# Design review: a nanobody against a Defence against restriction A domain

## The starting design

The target was the Defence against restriction A C-terminal domain-containing protein, possibly just one domain of it, and the binder was a nanobody of 114 residues. All structures and binding effects described here were predicted by computation, not measured in a laboratory.

Target sequence: MIFVPLLHYFKCKNQYSGSEDGMRYLLSPGKRSVPDPDGGEGAQKEEAILTVDIWPDPWALDRTDPALRRKMVFPLTDEGRAAAAEYLSSAYSTDLALWKQRPSILDCEPWSPPPKGEDAESGESK

Starting nanobody: QVQLVESGGGLVQAGGSLRLSCAASGSISSYNMVGWYRQAPGKQRELVAAIIGGHFKIYADSVKGRFTLSRDNAKNTVYLQMNSLKPEDTAVYYCNVASSGSYWGQGTQVTVSS

Co-folded model of the target and the binder:
Amino acid sequence: MIFVPLLHYFKCKNQYSGSEDGMRYLLSPGKRSVPDPDGGEGAQKEEAILTVDIWPDPWALDRTDPALRRKMVFPLTDEGRAAAAEYLSSAYSTDLALWKQRPSILDCEPWSPPPKGEDAESGESK
Amino acid sequence: QVQLVESGGGLVQAGGSLRLSCAASGSISSYNMVGWYRQAPGKQRELVAAIIGGHFKIYADSVKGRFTLSRDNAKNTVYLQMNSLKPEDTAVYYCNVASSGSYWGQGTQVTVSS
């Protein structure tokens, strides 16, 4: 079972990072704008969210091939935090072959964004 | 061990709708996470929608508001209602259940033409 801090930790604007046997992950509290039904047409309000990023070893998130990155957004609530914890455990168990590869930093290069003017590969998950 | 069989995929024009079904050979209520993944050619599987802890529904941002996940425990079946389909929804859709282990269906192709 992958440990996730209680809601208060994230409400204090703390991130939490960890790994589970080759699966790296980051939980980030944040906000996003959503339509406000009480504020009239076109009004916006902030929704508190918990963003979960998952990627394989060995590089940092921004140095990992975007095709290997996964992102899921949860509400910043007790129920959303519990759902995020279950999502992490399920993601680990569903792709064990990916996580167990764990290439050595001696055998691979970190990903870099393409030069300006070249399109990156399309990625729905990031 | 449970077997999962997907159905309901096919070819549809953009803006159209499809309903995917996943029939399970046993109780799906015993799994902590039940839902749908999809995989487009050359991409990794991504989570589309899931029911967590038997009641909490999550959706990928790219499908939120367009897709609706539901289940029928009496039939051991999970449904994905897909509305307002876009060409980027084109993928093989896989039913998945997970707890300490994970089980997958064979997949059903969804193709959305412009």

Residues are numbered sequentially along each chain, not by an antibody scheme. Every substitution was in the nanobody, and the residues it is said to touch are the target's.

The nanobody lay along a target helix running from E79 to T94 and over the neighbouring strand. In CDR1, N32 met target E86 and M33 met target Y87. In CDR2, I52 rested on target A83 and E86, F56 covered target P75, E79, G80 and A83, and I58 lay against target F74.

The framework also took part. Its L47 touched target M72 and Y87, W104 touched target T94, and Q44 touched target L68 and hydrogen-bonded to R70. Nanobody R45 and D61 formed salt bridges with target D95 and R32, respectively, while nanobody K64 sat near the like charge of that arginine.

Each round was compared with the parent sequence, meaning the best design up to that point.

## The loops along the helix

Round 1 tried G101Y in CDR3, where the glycine only grazed target S93. The substitution was predicted to leave binding essentially as it was, and the parent sequence stayed. The tyrosine also only grazed S93, so its ring apparently found little to use. Elsewhere, nanobody I52 reached target Y87 and S99 gained a backbone hydrogen bond to target S93, without evident benefit.

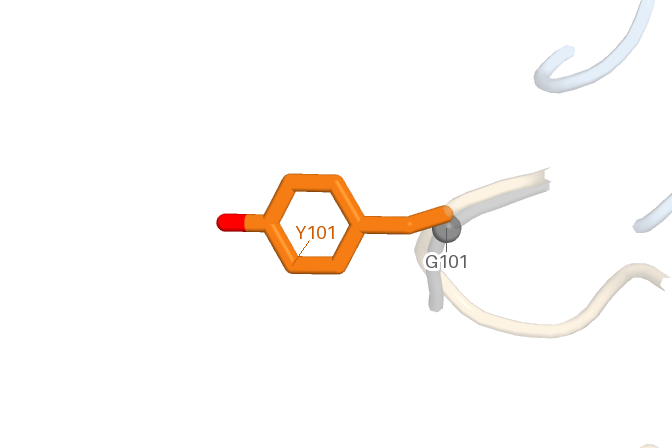
G101Y, with the old side chain in gray and the new in orange; target residues, blue in these close-ups, are too distant to be drawn here. Throughout, dashed lines are the polar contacts of just the one model drawn; the text follows the consensus of the predictions, so the two can differ.

Round 2 made I52N, replacing the isoleucine that rested on target A83 and E86. Had the binder adopted it, the expected result would have been a large loss of binding. The variant could not be placed reliably on the target. Asparagine is similar in size but polar, and probably made a poor cover for the methyl group of A83.

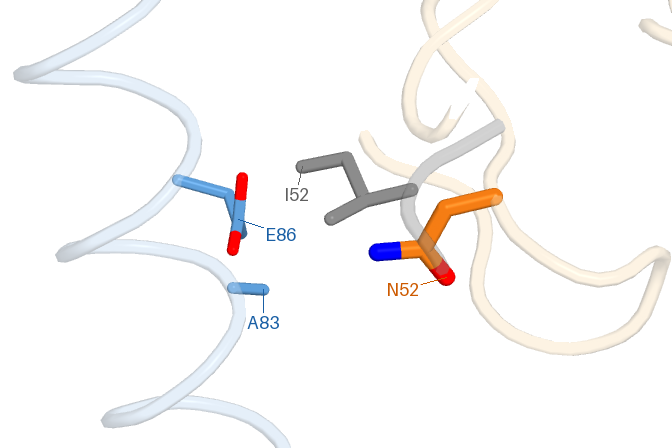
I52N, overlaid on the parent's pose, with target A83 and E86.

Round 3 tested A98Q, at a CDR3 alanine in light contact with target S90. With it, the modelled binder held the target less tightly, and it was dropped. Its position on the target was uncertain, though a plausible explanation is that glutamine needed more room than the helix left.

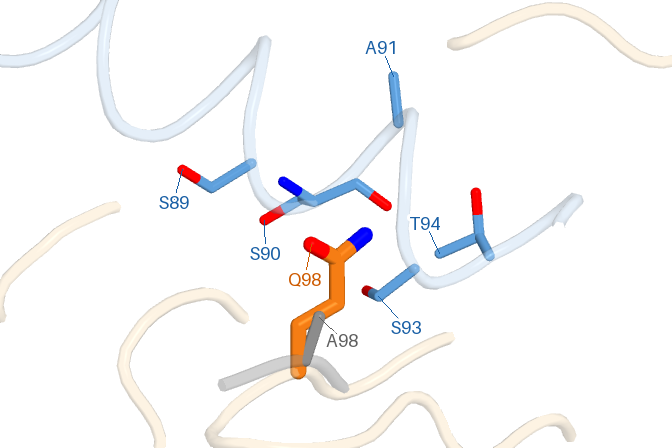
A98Q, overlaid on the parent's pose, with target S89, S90, A91, S93 and T94.

Round 4 combined M33L and S102L. The methionine had lain against target Y87, and the serine had brushed target S93 and T94. In predicted binding, the advantage went to the parent sequence. No dependable arrangement of the complex emerged, and the loss could not be assigned to either leucine.

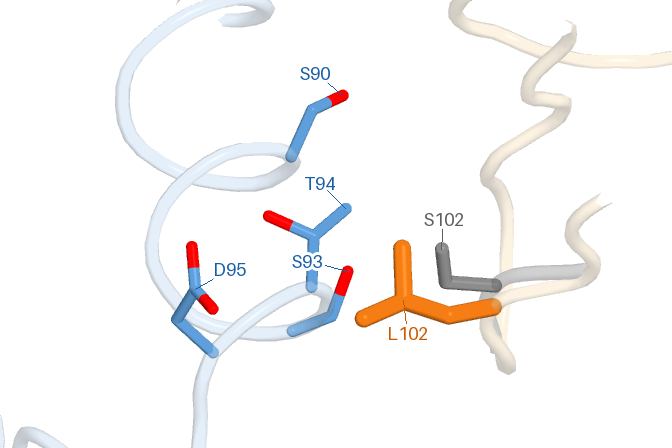
S102L, overlaid on the parent's pose, with target S90, S93, T94 and D95.

Round 5 paired S99I, at a serine without a steady partner, with S102G, at the serine beside target S93 and T94. The variant showed a loss in computed affinity and was set aside. Again the binding mode was unresolved. A bulkier residue at 99 or a more flexible backbone at 102 might have unsettled CDR3, but the two were not separated.

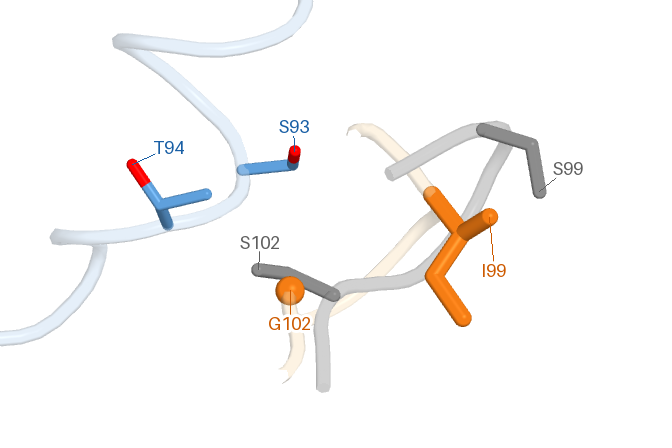
S102G and S99I, with target S93 and T94.

Round 6 introduced N32P, where the asparagine leaned on target E86. This left predicted binding about the same, so the parent sequence stood. Proline kept the E86 contact, and nanobody S99 gained a backbone hydrogen bond to target S93. A compact side chain seemed to serve here even without a polar group.

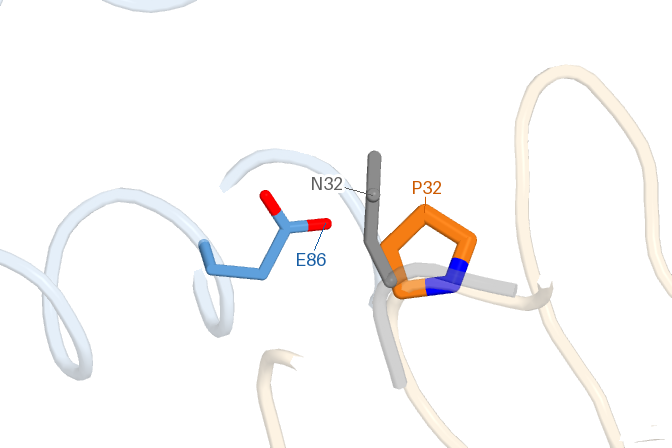
N32P, with target E86.

## CDR2 and the two ends of the helix

Round 7 brought together G53L and I58L. The glycine had no stable contact, and the isoleucine touched target F74. Taking on both improved predicted binding, and the variant became the parent sequence. L53 now lay on target A82 and E86, while L58 reached target M72 as well as F74. Nanobody Q44 shifted from target L68 to A67. Burying more nonpolar surface probably helped, although neither leucine could be credited alone.

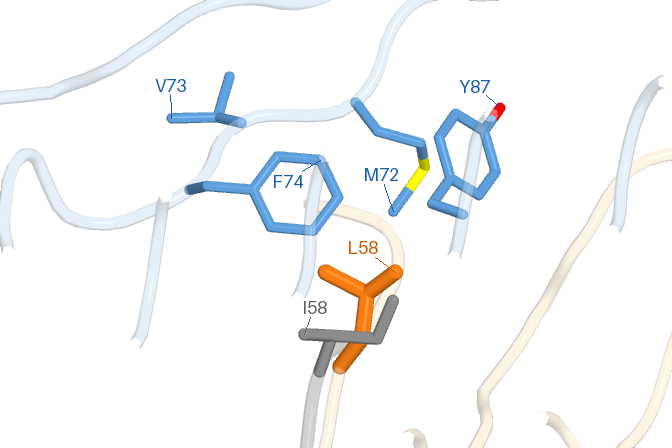
I58L, with target M72, V73, F74 and Y87.

Round 8 tried S102T. In the new parent sequence, S102 both touched and hydrogen-bonded to target T94. With threonine, the binder was expected to bind much as before, and the serine stayed. T102 kept the contact without the hydrogen bond, and nanobody Q44 left target A67. The added methyl group may have offset the missing bond.

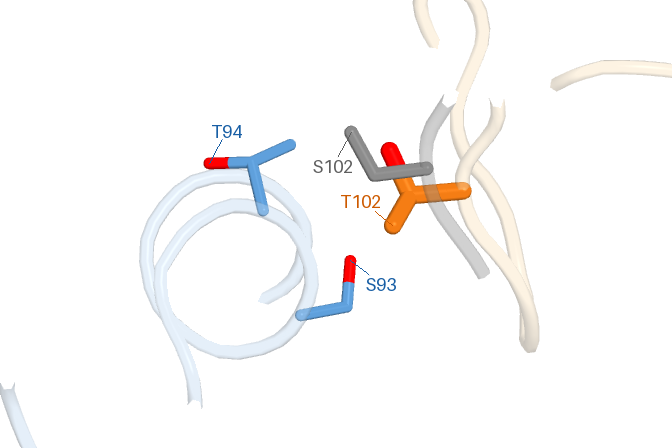
S102T, with target S93 and T94.

Round 9 made L53I, at the leucine spanning target A82 and E86. Predicted binding favored the parent sequence. Isoleucine retained A82 but missed E86, and the contacts of nanobody Q44 with target A67 and of S102 with target T94 loosened. Branching closer to the backbone likely gave the side chain the wrong shape to span the helix surface.

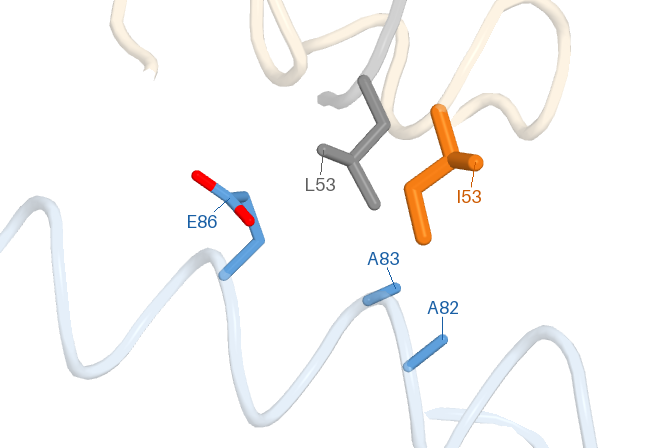
L53I, with target A82, A83 and E86.

Round 10 combined N32R and F56W. The asparagine had touched and hydrogen-bonded to target E86, and the phenylalanine had covered target F74, P75, E79, G80 and A83. Modelled affinity fell below that of the parent sequence. The new arginine made a salt bridge with E86, and nanobody Y37 gained a hydrogen bond to target S90, but W56 kept only P75 and E79. Nanobody M33 also lost target Y87, and S102 lost its hydrogen bond to target T94. The larger ring may have fitted poorly, though the arginine could equally have contributed.

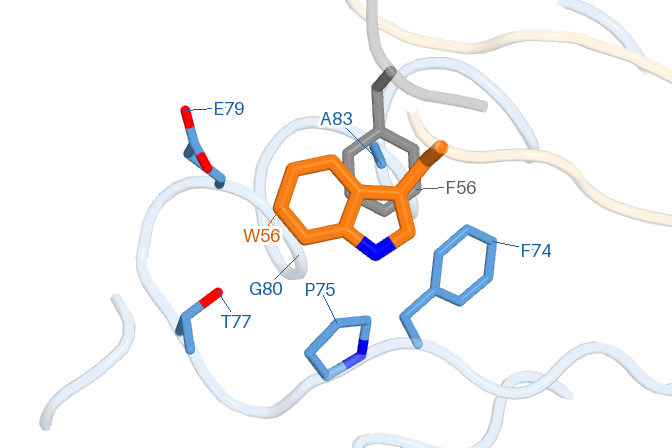
F56W, with target F74, P75, T77, E79, G80 and A83.

## CDR1 and CDR3 on the helix face

Round 11 tested S102E, replacing the serine bonded to target T94. The substitution sharply reduced predicted binding and was not kept. No trustworthy model of the complex resulted. Glutamate may have been too long for the site, and its charge would have lain near target D95.

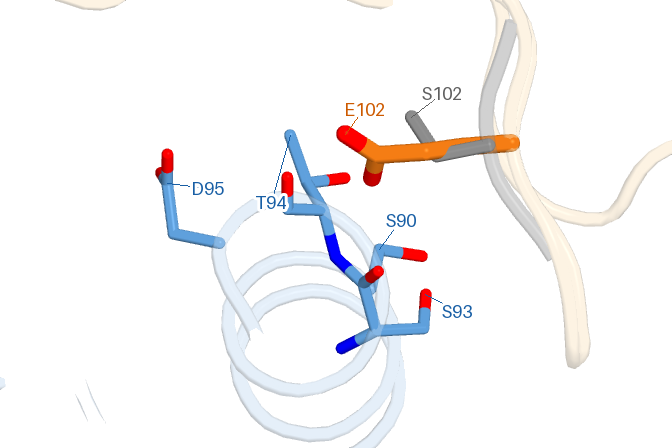
S102E, overlaid on the parent's pose, with target S90, S93, T94 and D95.

Round 12 tried N32Y, at the asparagine bonded to target E86. Adopting it would have meant a large predicted loss of binding. The variant had no well-defined placement, and a bulky ring may have crowded a site that had accommodated asparagine and proline.

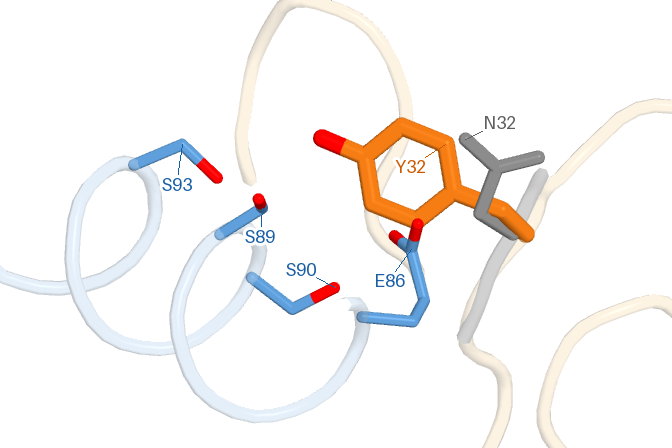
N32Y, overlaid on the parent's pose, with target E86, S89, S90 and S93.

Round 13 made S102V, again at the serine bonded to target T94. With valine, the binder was predicted to hold the target more tightly, and this became the parent sequence. V102 could not make the hydrogen bond, but it nestled against both S93 and T94. Since the similarly shaped threonine had only tied, the site seemed to reward a compact, fully nonpolar side chain.

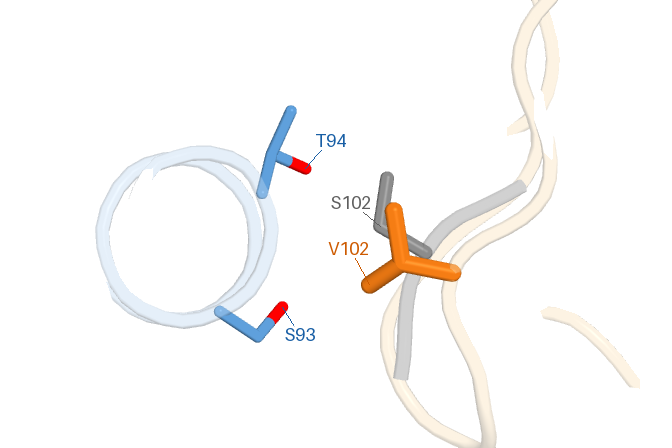
S102V, with target S93 and T94.

## Around the middle of the helix and the strand

Round 14 introduced I52L, at the isoleucine on target A83 and E86. The predicted advantage went to the variant, which became the parent sequence. Leucine kept those contacts and added target Y87, although nanobody M33 lost Y87 and N32 lost its hydrogen bond to target E86. Together with the asparagine result, this suggested a hydrophobic site that leucine's shape filled better.

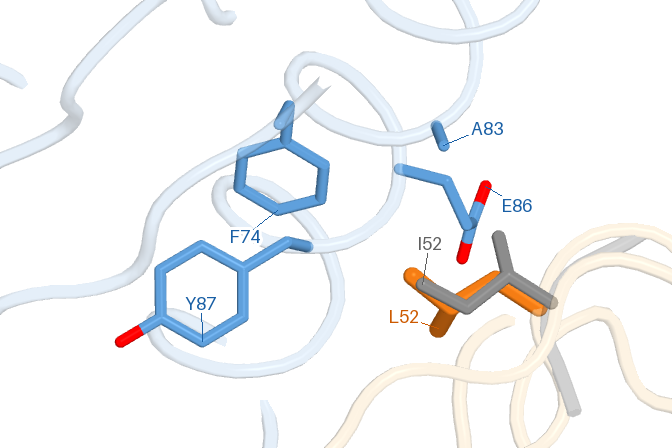
I52L, with target F74, A83, E86 and Y87.

Round 15 tested N32M, where the asparagine still leaned on target E86. Computed affinity dropped, and N32 stayed. Methionine found no steady partner, and the loss came despite nanobody L53 gaining contact with target A83 and a backbone hydrogen bond to target E86. The result was consistent with position 32 preferring a short side chain.

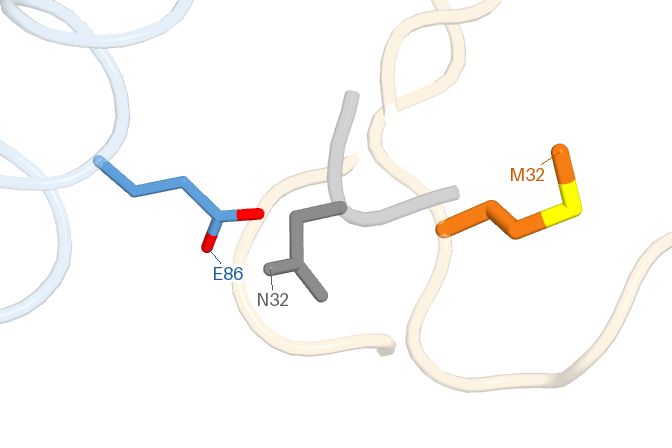
N32M, with target E86.

Round 16 paired L58N with V102S. The leucine had touched target M72, F74 and Y87, and the valine target S93 and T94. Together they greatly reduced predicted binding, and the parent sequence stood. N58 lost Y87 and S102 lost S93; elsewhere, nanobody H55 lost a hydrogen bond to target E79 while L52 gained target F74. Round 13 suggested that restoring serine explained part of the loss, and an amide on the hydrophobic strand patch probably added to it.

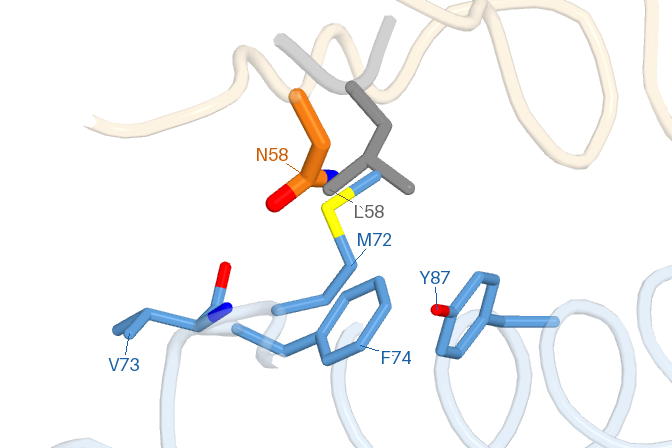
L58N, with target M72, V73, F74 and Y87.

## What the target wants

The best design came from round 14 and carried I52L, G53L, I58L and S102V. It was predicted to bind far better than the starting design, with a confidently modelled interface.

Final nanobody: QVQLVESGGGLVQAGGSLRLSCAASGSISSYNMVGWYRQAPGKQRELVAAILLGHFKLYADSVKGRFTLSRDNAKNTVYLQMNSLKPEDTAVYYCNVASSGVYWGQGTQVTVSS

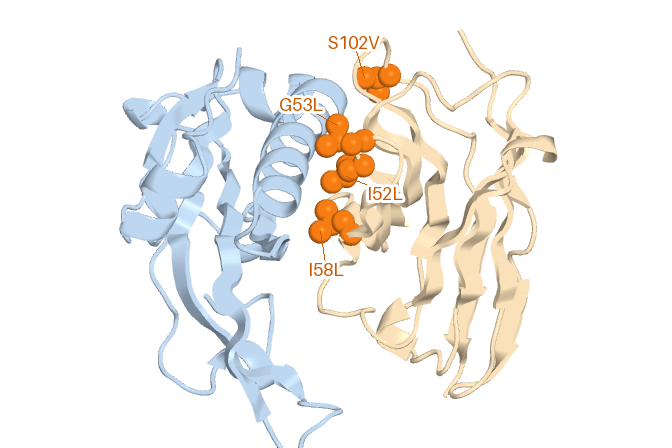
The final complex, with the target in pale blue, the binder in pale orange and the side chains that differ from the start as orange spheres.

The predictions favored a hydrophobic CDR2 spread across the helix and strand. Leucine suited position 52, over target A83, E86 and Y87, and position 53, over target A82 and E86; isoleucine did less well at both. L58 covered target M72, F74 and Y87, and F56 covered target F74, P75, E79 and A83, though neither was varied alone. Nanobody H55 added a hydrogen bond to target E79.

Elsewhere on the helix, the predictions favored compact residues: valine at 102 against target S93 and T94, alanine at 98 against target S90, and asparagine or proline at 32 against target E86. Framework L47 and W104 supported the interface at target Y87 and T94 but were never varied.

The predictions argued against a polar residue at 52, long or bulky ones at 32 and 98, and glutamate at 102. More tentatively, because each came with a second substitution, they disfavored tryptophan at 56 and asparagine at 58. Overall, well-fitted nonpolar contact appeared to count for more on this surface than added hydrogen bonds or charge pairs.